Mutating a nanobody against a carboxypeptidase-like regulatory domain

The target was a carboxypeptidase-like regulatory domain-containing protein from Streptomycetaceae, or possibly one domain of it: MHVNPPKHWGKYAGTVLGADDAGGTAPLAGATVRLDAKTSSHTLTTAEDGTFALWLDARDAPLTVTVTKDGYQPATAKVKIEKGETTIGDFTLKKAP

The starting binder was a nanobody of 122 residues: QVQLVESGGGLVQAGGSLRLSCAASGSTSRFDLMGWYRQAPGKQRELVAVINDYGGTYYADSVEGRSTISSDNAKNTVYLQLSSLKPEDTAVYYCNAIELDDGVPGSKYNYWGQGTQVTVSS

This is the structural model for those sequences.
Amino acid sequence: MHVNPPKHWGKYAGTVLGADDAGGTAPLAGATVRLDAKTSSHTLTTAEDGTFALWLDARDAPLTVTVTKDGYQPATAKVKIEKGETTIGDFTLKKAP
Amino acid sequence: QVQLVESGGGLVQAGGSLRLSCAASGSTSRFDLMGWYRQAPGKQRELVAVINDYGGTYYADSVEGRSTISSDNAKNTVYLQLSSLKPEDTAVYYCNAIELDDGVPGSKYNYWGQGTQVTVSS
Repeated sequence: MHVNPPKHWGKYAGTVLGADDAGGTAPLAGATVRLDAKTSSHTLTTAEDGTFALWLDARDAPLTVTVTKDGYQPATAKVKIEKGETTIGDFTLKKAP
Repeated sequence: QVQLVESGGGLVQAGGSLRLSCAASGSTSRFDLMGWYRQAPGKQRELVAVINDYGGTYYADSVEGRSTISSDNAKNTVYLQLSSLKPEDTAVYYCNAIELDDGVPGSKYNYWGQGTQVTVSS
């Protein structure tokens, strides 16, 4: 059964990659993606292919997104969500200094 | 120009507590992410804790349950309360602040302090 999202909701999705010292990148599984919004917060964990996604109320945007993984430098972004749309926000984390 | 200045380090007995402070100057806007890293002699610098502008926090496993990061956004200041300190927590603690460029994902400006020494004795 396919369930349509509420009218005010949008989807935020992306992929987290880890950069190695040789200039390559690979999906970063098990990274923590924290989404903080006006009235809510969410914590996601990236899948084996480095992906994450969440539907949320677009009126609660902008989101402050913080991505962390042991051994890597955190990254953050401010993300606007539009109702009825998918917003893509990818991250590449560098190894911790 | 932005400067981060750490304070609150020192010598403390195992089991004790310290509160580290990091004050930023020279910025006209709030930082999007502030946090603490540490580096023990002969080891790589490791993340301890970060806090974002909504108050969302992350802690490294090694300090979770024994540390609290907080911020005073009006003062561009971040704090790290360390408790139940162990000799393994001995390190130089560095403040970090990240300022995003408008509309660009990821970190644009990455600022580091000069560090404050924390020494935990048996």

The site lay on threonine-rich strands and the neighboring loops. Target Thr64, Thr66, Thr68 and Thr76 offered methyl groups for packing and hydroxyls for hydrogen bonding, with Pro74 and the charged Arg34, Asp36 and Lys78 nearby. All structures and binding effects described here were inferred by computation, and none was measured. Numbering is sequential along each chain and follows no antibody scheme. Each step mutated the current lead, initially the starting nanobody, and was judged against it.

Step 1 put valine in place of Leu100, a CDR3 residue resting on target Thr76 and Ala77. The variant was inferior by the score and could not be placed reliably on the target. The shorter valine may have reached that strand less well.

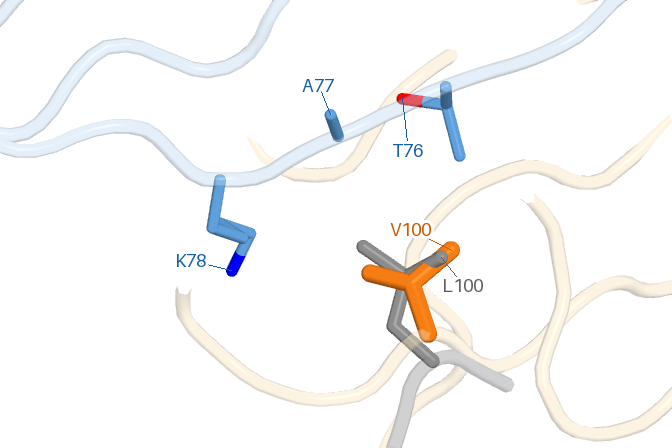
Valine in place of Leu100 beside target Thr76, Ala77 and Lys78, with the old side chain gray, the new one orange and target residues blue. In every panel, a dashed line is a polar contact in that particular model; some don't hold up in repeat predictions, and the text doesn't count them.

Step 2 altered CDR2 with histidine in place of Val50, which grazed target Thr66, Thr68 and Pro74, and glutamine in place of Thr57, which grazed target Arg34. The pair was computed to be unfavorable, with no dependable binding mode. Added bulk may have crowded the interface, though neither mutation was tested alone.

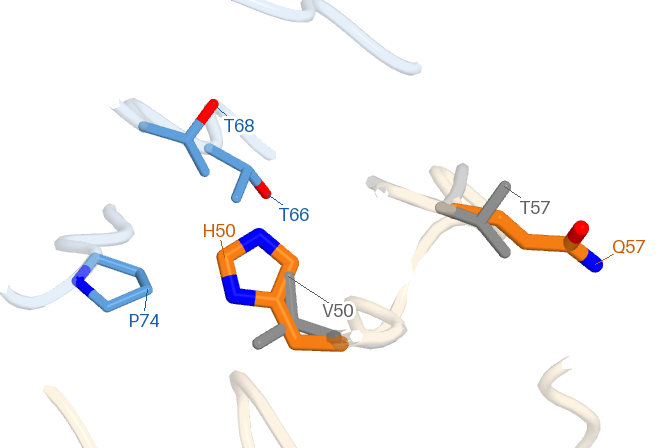
Histidine in place of Val50 and glutamine in place of Thr57, overlaid on the earlier pose near target Thr66, Thr68 and Pro74.

Step 3 combined leucine in place of Tyr54 with glutamine in place of Leu100. The CDR2 tyrosine lay against target Asp36, Ala37 and Thr64 and hydrogen-bonded to the backbone of Pro62; Leu100 covered target Thr76 and Ala77. The result was inferior by the score, its placement uncertain. Losing either the aromatic ring or the nonpolar CDR3 contact could have been responsible.

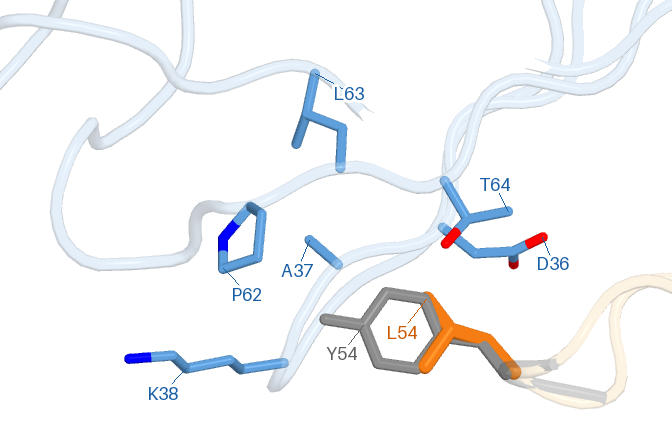
Leucine in place of Tyr54, overlaid on the earlier pose near target Asp36, Ala37, Pro62 and Thr64.

Step 4 introduced histidine in place of Tyr58, a CDR2 residue that touched target Thr68 and hydrogen-bonded to target Asp70. This was computed to be favorable and became the current lead. The histidine leaned on target Thr32 instead. A smaller ring may have fitted better, although the contacts alone did not explain the gain.

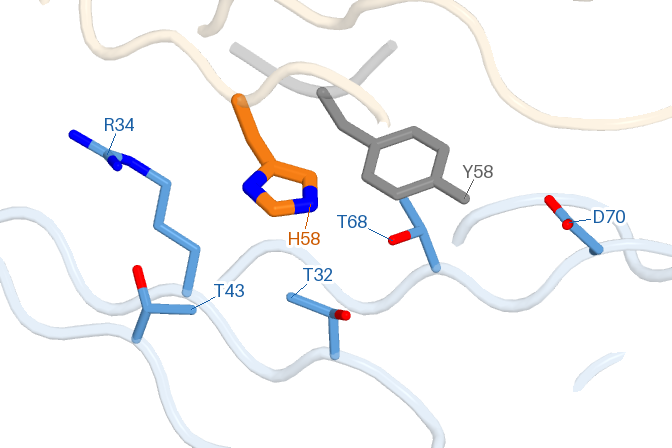
Histidine in place of Tyr58, near target Thr32, Thr68 and Asp70.

Step 5 tried isoleucine in place of Leu33, which met target Thr66, Pro74 and Thr76 from CDR1, and leucine in place of Tyr54, then against target Asp36 and Ala37. By the score, the variant was inferior. Ile33 retained only target Thr66, and Leu54 merely brushed target Asp36 and Thr64, suggesting that looser packing at either position was costly.

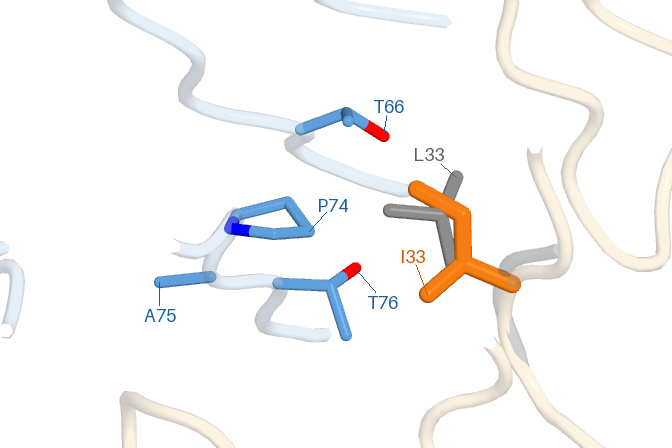
Isoleucine in place of Leu33, near target Thr66, Pro74 and Thr76.

Step 6 put tyrosine in place of Asn52, a CDR2 residue that hydrogen-bonded to target Asp36 and touched target Thr64. The mutation was computed to be strongly unfavorable, and no reliable complex emerged. A space suited to a small amide probably could not hold the ring.

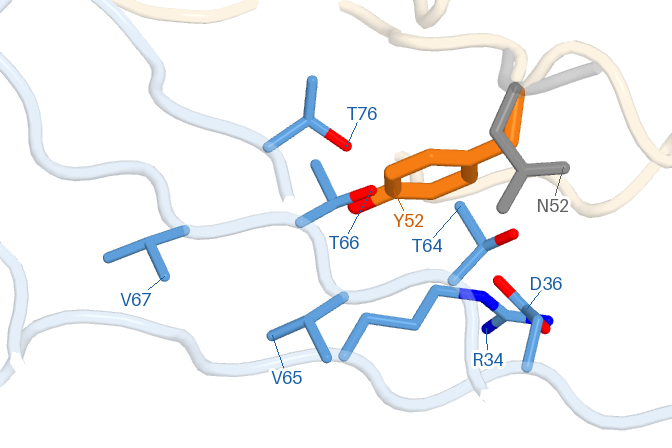
Tyrosine in place of Asn52, overlaid on the earlier pose near target Asp36, Thr64 and Thr66.

Step 7 tested arginine in place of His58, which rested on target Thr32. The variant was far inferior by the score and lacked a trustworthy pose. The long, positive side chain may have fitted poorly or been repelled by target Arg34.

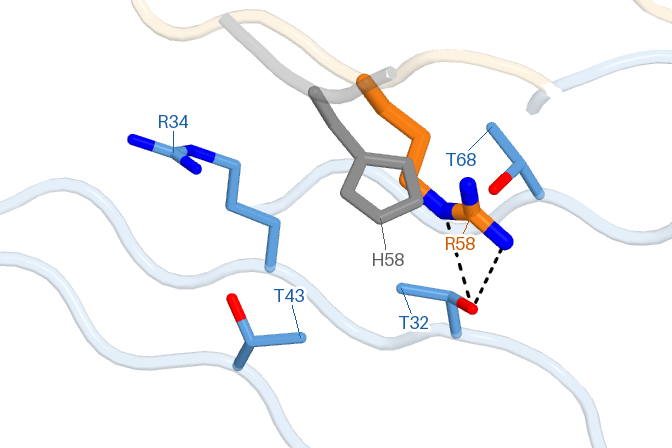
Arginine in place of His58, near target Thr32, Arg34 and Thr68.

Step 8 paired tryptophan in place of Tyr54, which contacted target Asp36 and Ala37, with tyrosine in place of Leu100, which contacted target Thr76. Together they were computed to be highly unfavorable, leaving the binding mode unresolved. Both side chains grew, and either might have exceeded the available room.

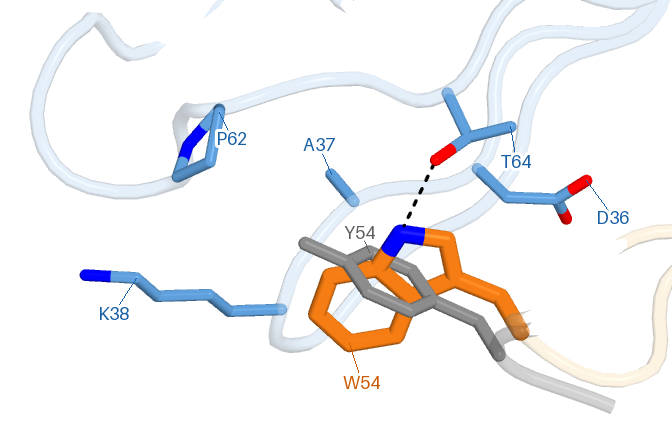
Tryptophan in place of Tyr54, near target Asp36, Ala37 and Pro62.

Step 9 put serine in place of Asp53, the CDR2 residue forming a salt bridge with target Lys78. This proved far inferior by the score, with no convincing placement. Serine carries no charge to pair with lysine, so the lost bridge was a likely cause.

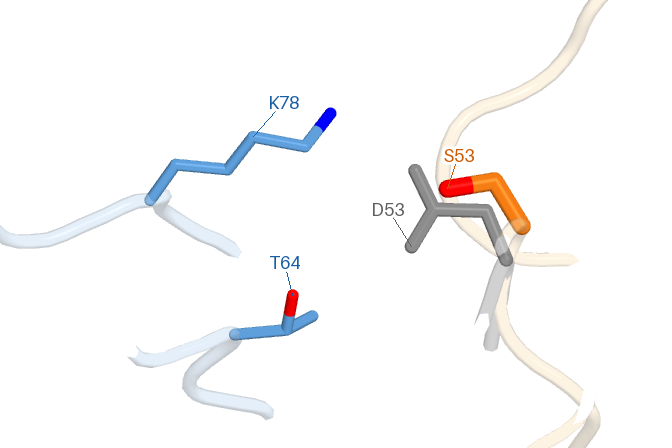
Serine in place of Asp53, near target Thr64 and Lys78.

Step 10 introduced tyrosine in place of Gly56, a CDR2 residue that scarcely reached target Arg34 and Asp36. The variant was far superior by the score and became the current lead, retaining His58. Tyr56 lay against target Arg34 and Thr66, probably filling vacant space; aromatic rings pack well against arginine's flat guanidinium group. The nanobody also shifted. Its framework Tyr37 moved from target Pro74 to Gln73 and Ala96, its Leu47 reached target Pro74, and its Leu33 left target Thr66 and Pro74.

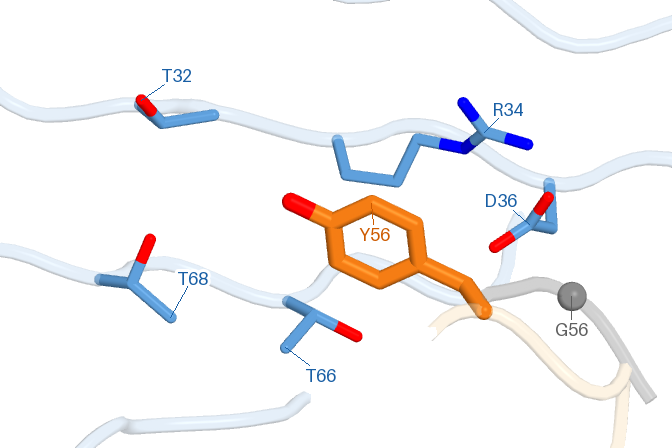
Tyrosine in place of Gly56, near target Arg34, Asp36 and Thr66.

Step 11 combined serine in place of Tyr56, which covered target Arg34 and Thr66, with isoleucine in place of Leu100, which now spanned target Thr76, Ala77 and Lys78. The pair was computed to be strongly unfavorable. Ser56 touched target Arg34 and hydrogen-bonded to it and to Asp36, binder His58 gained a hydrogen bond to target Thr68, and Ile100 lacked the contact with target Lys78. The extra hydrogen bonds apparently did not repay the lost packing, perhaps because exposed polar groups already bond well to water.

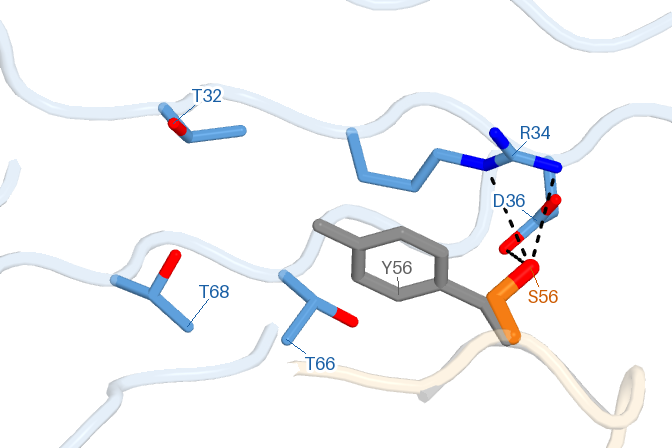
Serine in place of Tyr56, near target Arg34, Asp36 and Thr66.

Step 12 put glutamate in place of Asp32, a CDR1 residue salt-bridged to target Lys78, and threonine in place of Tyr56, the partner of target Arg34 and Thr66. By the score, this was far inferior. Glu32 touched target Thr76 without the bridge, and Thr56 touched target Asp36. The pose moved, returning binder Tyr37 to target Pro74. Loss of the ring was again a plausible cause, though not isolated.

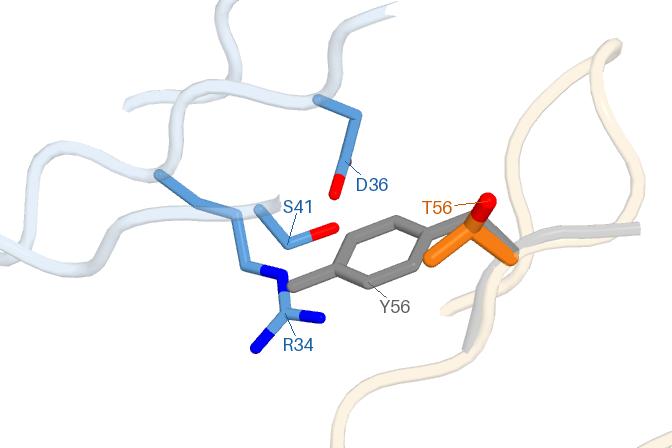
Threonine in place of Tyr56, with the old binder overlaid on the new pose, near target Arg34, Asp36 and Ser41.

Step 13 restored tyrosine in place of His58, which by then lay against target Thr68. The reversal was computed to be highly unfavorable and gave no dependable pose. As in step 4, the smaller ring seemed better suited.

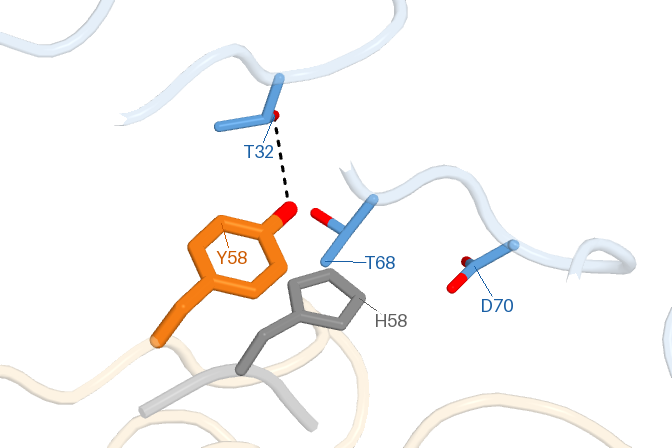
Tyrosine in place of His58, near target Thr32, Thr68 and Asp70.

Step 14 tried glutamate in place of Asp102, a CDR3 residue without a persistent target contact. The variant was about equal by the score and was not kept. Glutamate found no steady partner either, which probably explained the indifference.

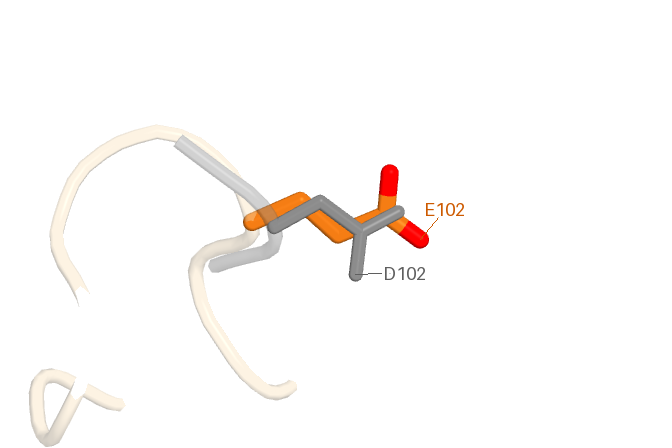
Glutamate in place of Asp102, with no target residue close enough to draw.

Step 15 paired threonine in place of Asp32, still bridged to target Lys78, with isoleucine in place of Leu100, against target Thr76, Ala77 and Lys78. The pair was computed to be favorable, and both mutations entered the current lead. Binder Thr32 met target Thr76, while Ile100 preserved leucine's contacts. Binder Asn52 and Asp53 gained packing against target Thr64, and Asp53 also hydrogen-bonded to it. Closer seating of CDR2 may have outweighed the lost bridge, but neither mutation could be credited alone.

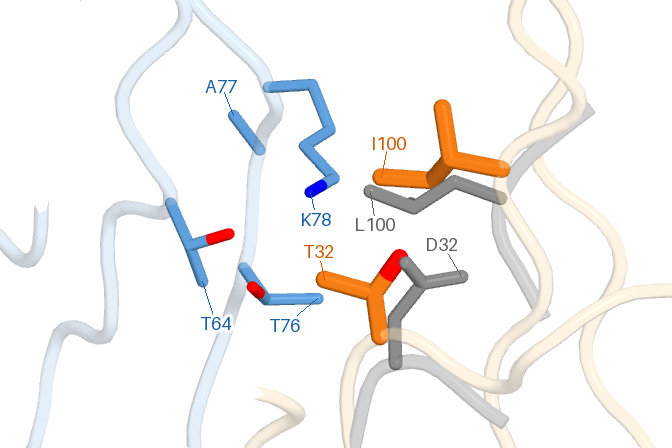
Isoleucine in place of Leu100 and threonine in place of Asp32, near target Thr64, Thr76, Ala77 and Lys78.

Step 16 put threonine in place of Val50, which now rested on target Pro74. The result was far inferior by the score. Thr50 held no steady contact, and the nanobody shifted: its Tyr37 and Leu47 lost their packing, while its Gln44 and Arg45 met target Gly71. Threonine resembles valine in shape, so a hydroxyl replacing a methyl beside the nonpolar proline was the likely problem.

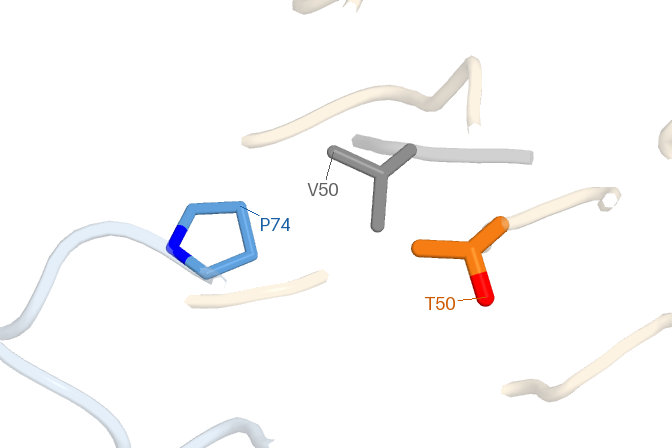
Threonine in place of Val50, near target Pro74.

Step 17 introduced glutamine in place of both Asp53 and Asp102. The former hydrogen-bonded to target Thr64 and bridged to target Lys78, which the latter only grazed. The changes were computed to be strongly unfavorable, and the complex was uncertain. Step 9 suggested that neutralizing Asp53 could have sufficed.

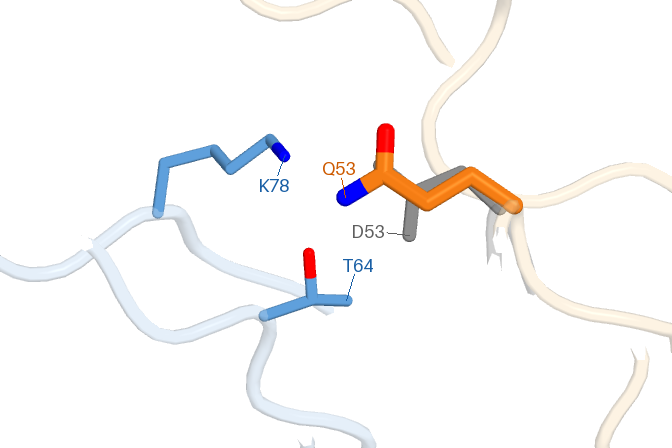
Glutamine in place of Asp53, overlaid on the earlier pose near target Thr64 and Lys78.

Step 18 combined lysine in place of Asn52, then hydrogen-bonded to target Asp36 and Thr66, with tryptophan in place of Tyr56, against target Arg34 and Thr66. Far inferior by the score, the variant had no reliable placement. Either larger side chain might have disrupted the close fit around target Thr66.

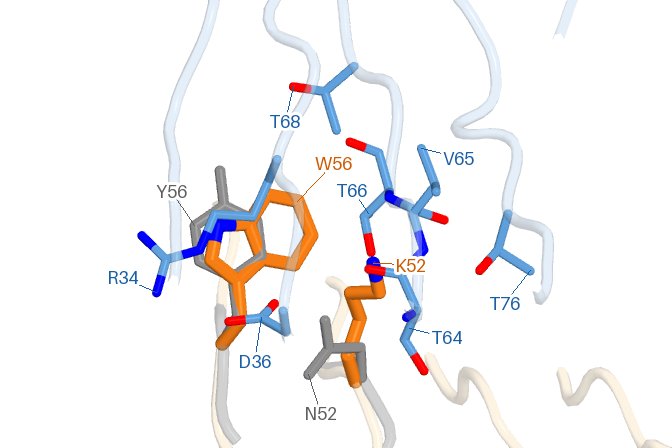
Tryptophan in place of Tyr56 and lysine in place of Asn52, overlaid on the earlier pose near target Arg34, Asp36 and Thr66.

Step 19 tested leucine in place of binder Thr32, which touched target Thr76. It was computed to be roughly neutral and was not retained. Leucine reached target Thr64, Thr76, Ala77 and Lys78, but binder Ile100 lost target Thr76 and Ala77, and the bridge to target Lys78 passed from binder Asp53 to Asp102. Gains and losses apparently cancelled.

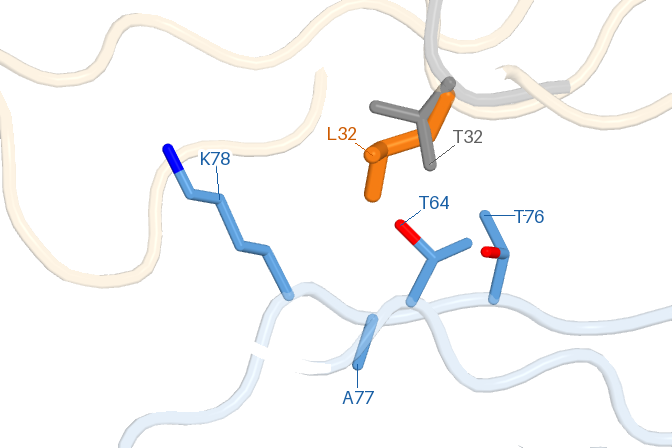
Leucine in place of binder Thr32, near target Thr64, Thr76, Ala77 and Lys78.

The best design was therefore that of step 15, carrying Thr32, Tyr56, His58 and Ile100. It was far superior to the start by the score, and its interface was predicted with confidence.

Its sequence was: QVQLVESGGGLVQAGGSLRLSCAASGSTSRFTLMGWYRQAPGKQRELVAVINDYGYTHYADSVEGRSTISSDNAKNTVYLQLSSLKPEDTAVYYCNAIEIDDGVPGSKYNYWGQGTQVTVSS

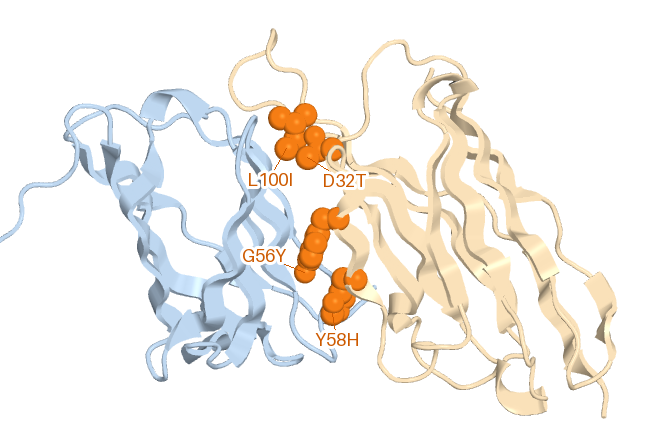
The final complex, with the target pale blue, the binder pale orange and side chains that differ from the start as orange spheres.

For this target, the predictions favored a binder centered on CDR2. The largest predicted gain came from Tyr56 against target Arg34 and Thr66. Around it, they favored a compact Asn52 bonding to target Asp36 and Thr66, a negative Asp53 paired with target Lys78, and histidine over tyrosine or arginine at binder position 58. Binder Tyr54 covered target Asp36, Ala37 and Thr64, although its replacements were tested only in pairs.

Elsewhere, the predictions favored nonpolar packing, with binder Val50 and Leu47 on target Pro74 and isoleucine or leucine at binder position 100 along target Thr76 to Lys78. Binder position 32 accepted threonine or leucine, while framework Tyr37 and Trp112 reached target Ala96 and Pro97, respectively. The binder changes they argued against were bulk at position 52, loss of charge at 53, a polar group at 50, a shorter side chain at 100, and giving up the tyrosine at 56, even in exchange for more hydrogen bonds.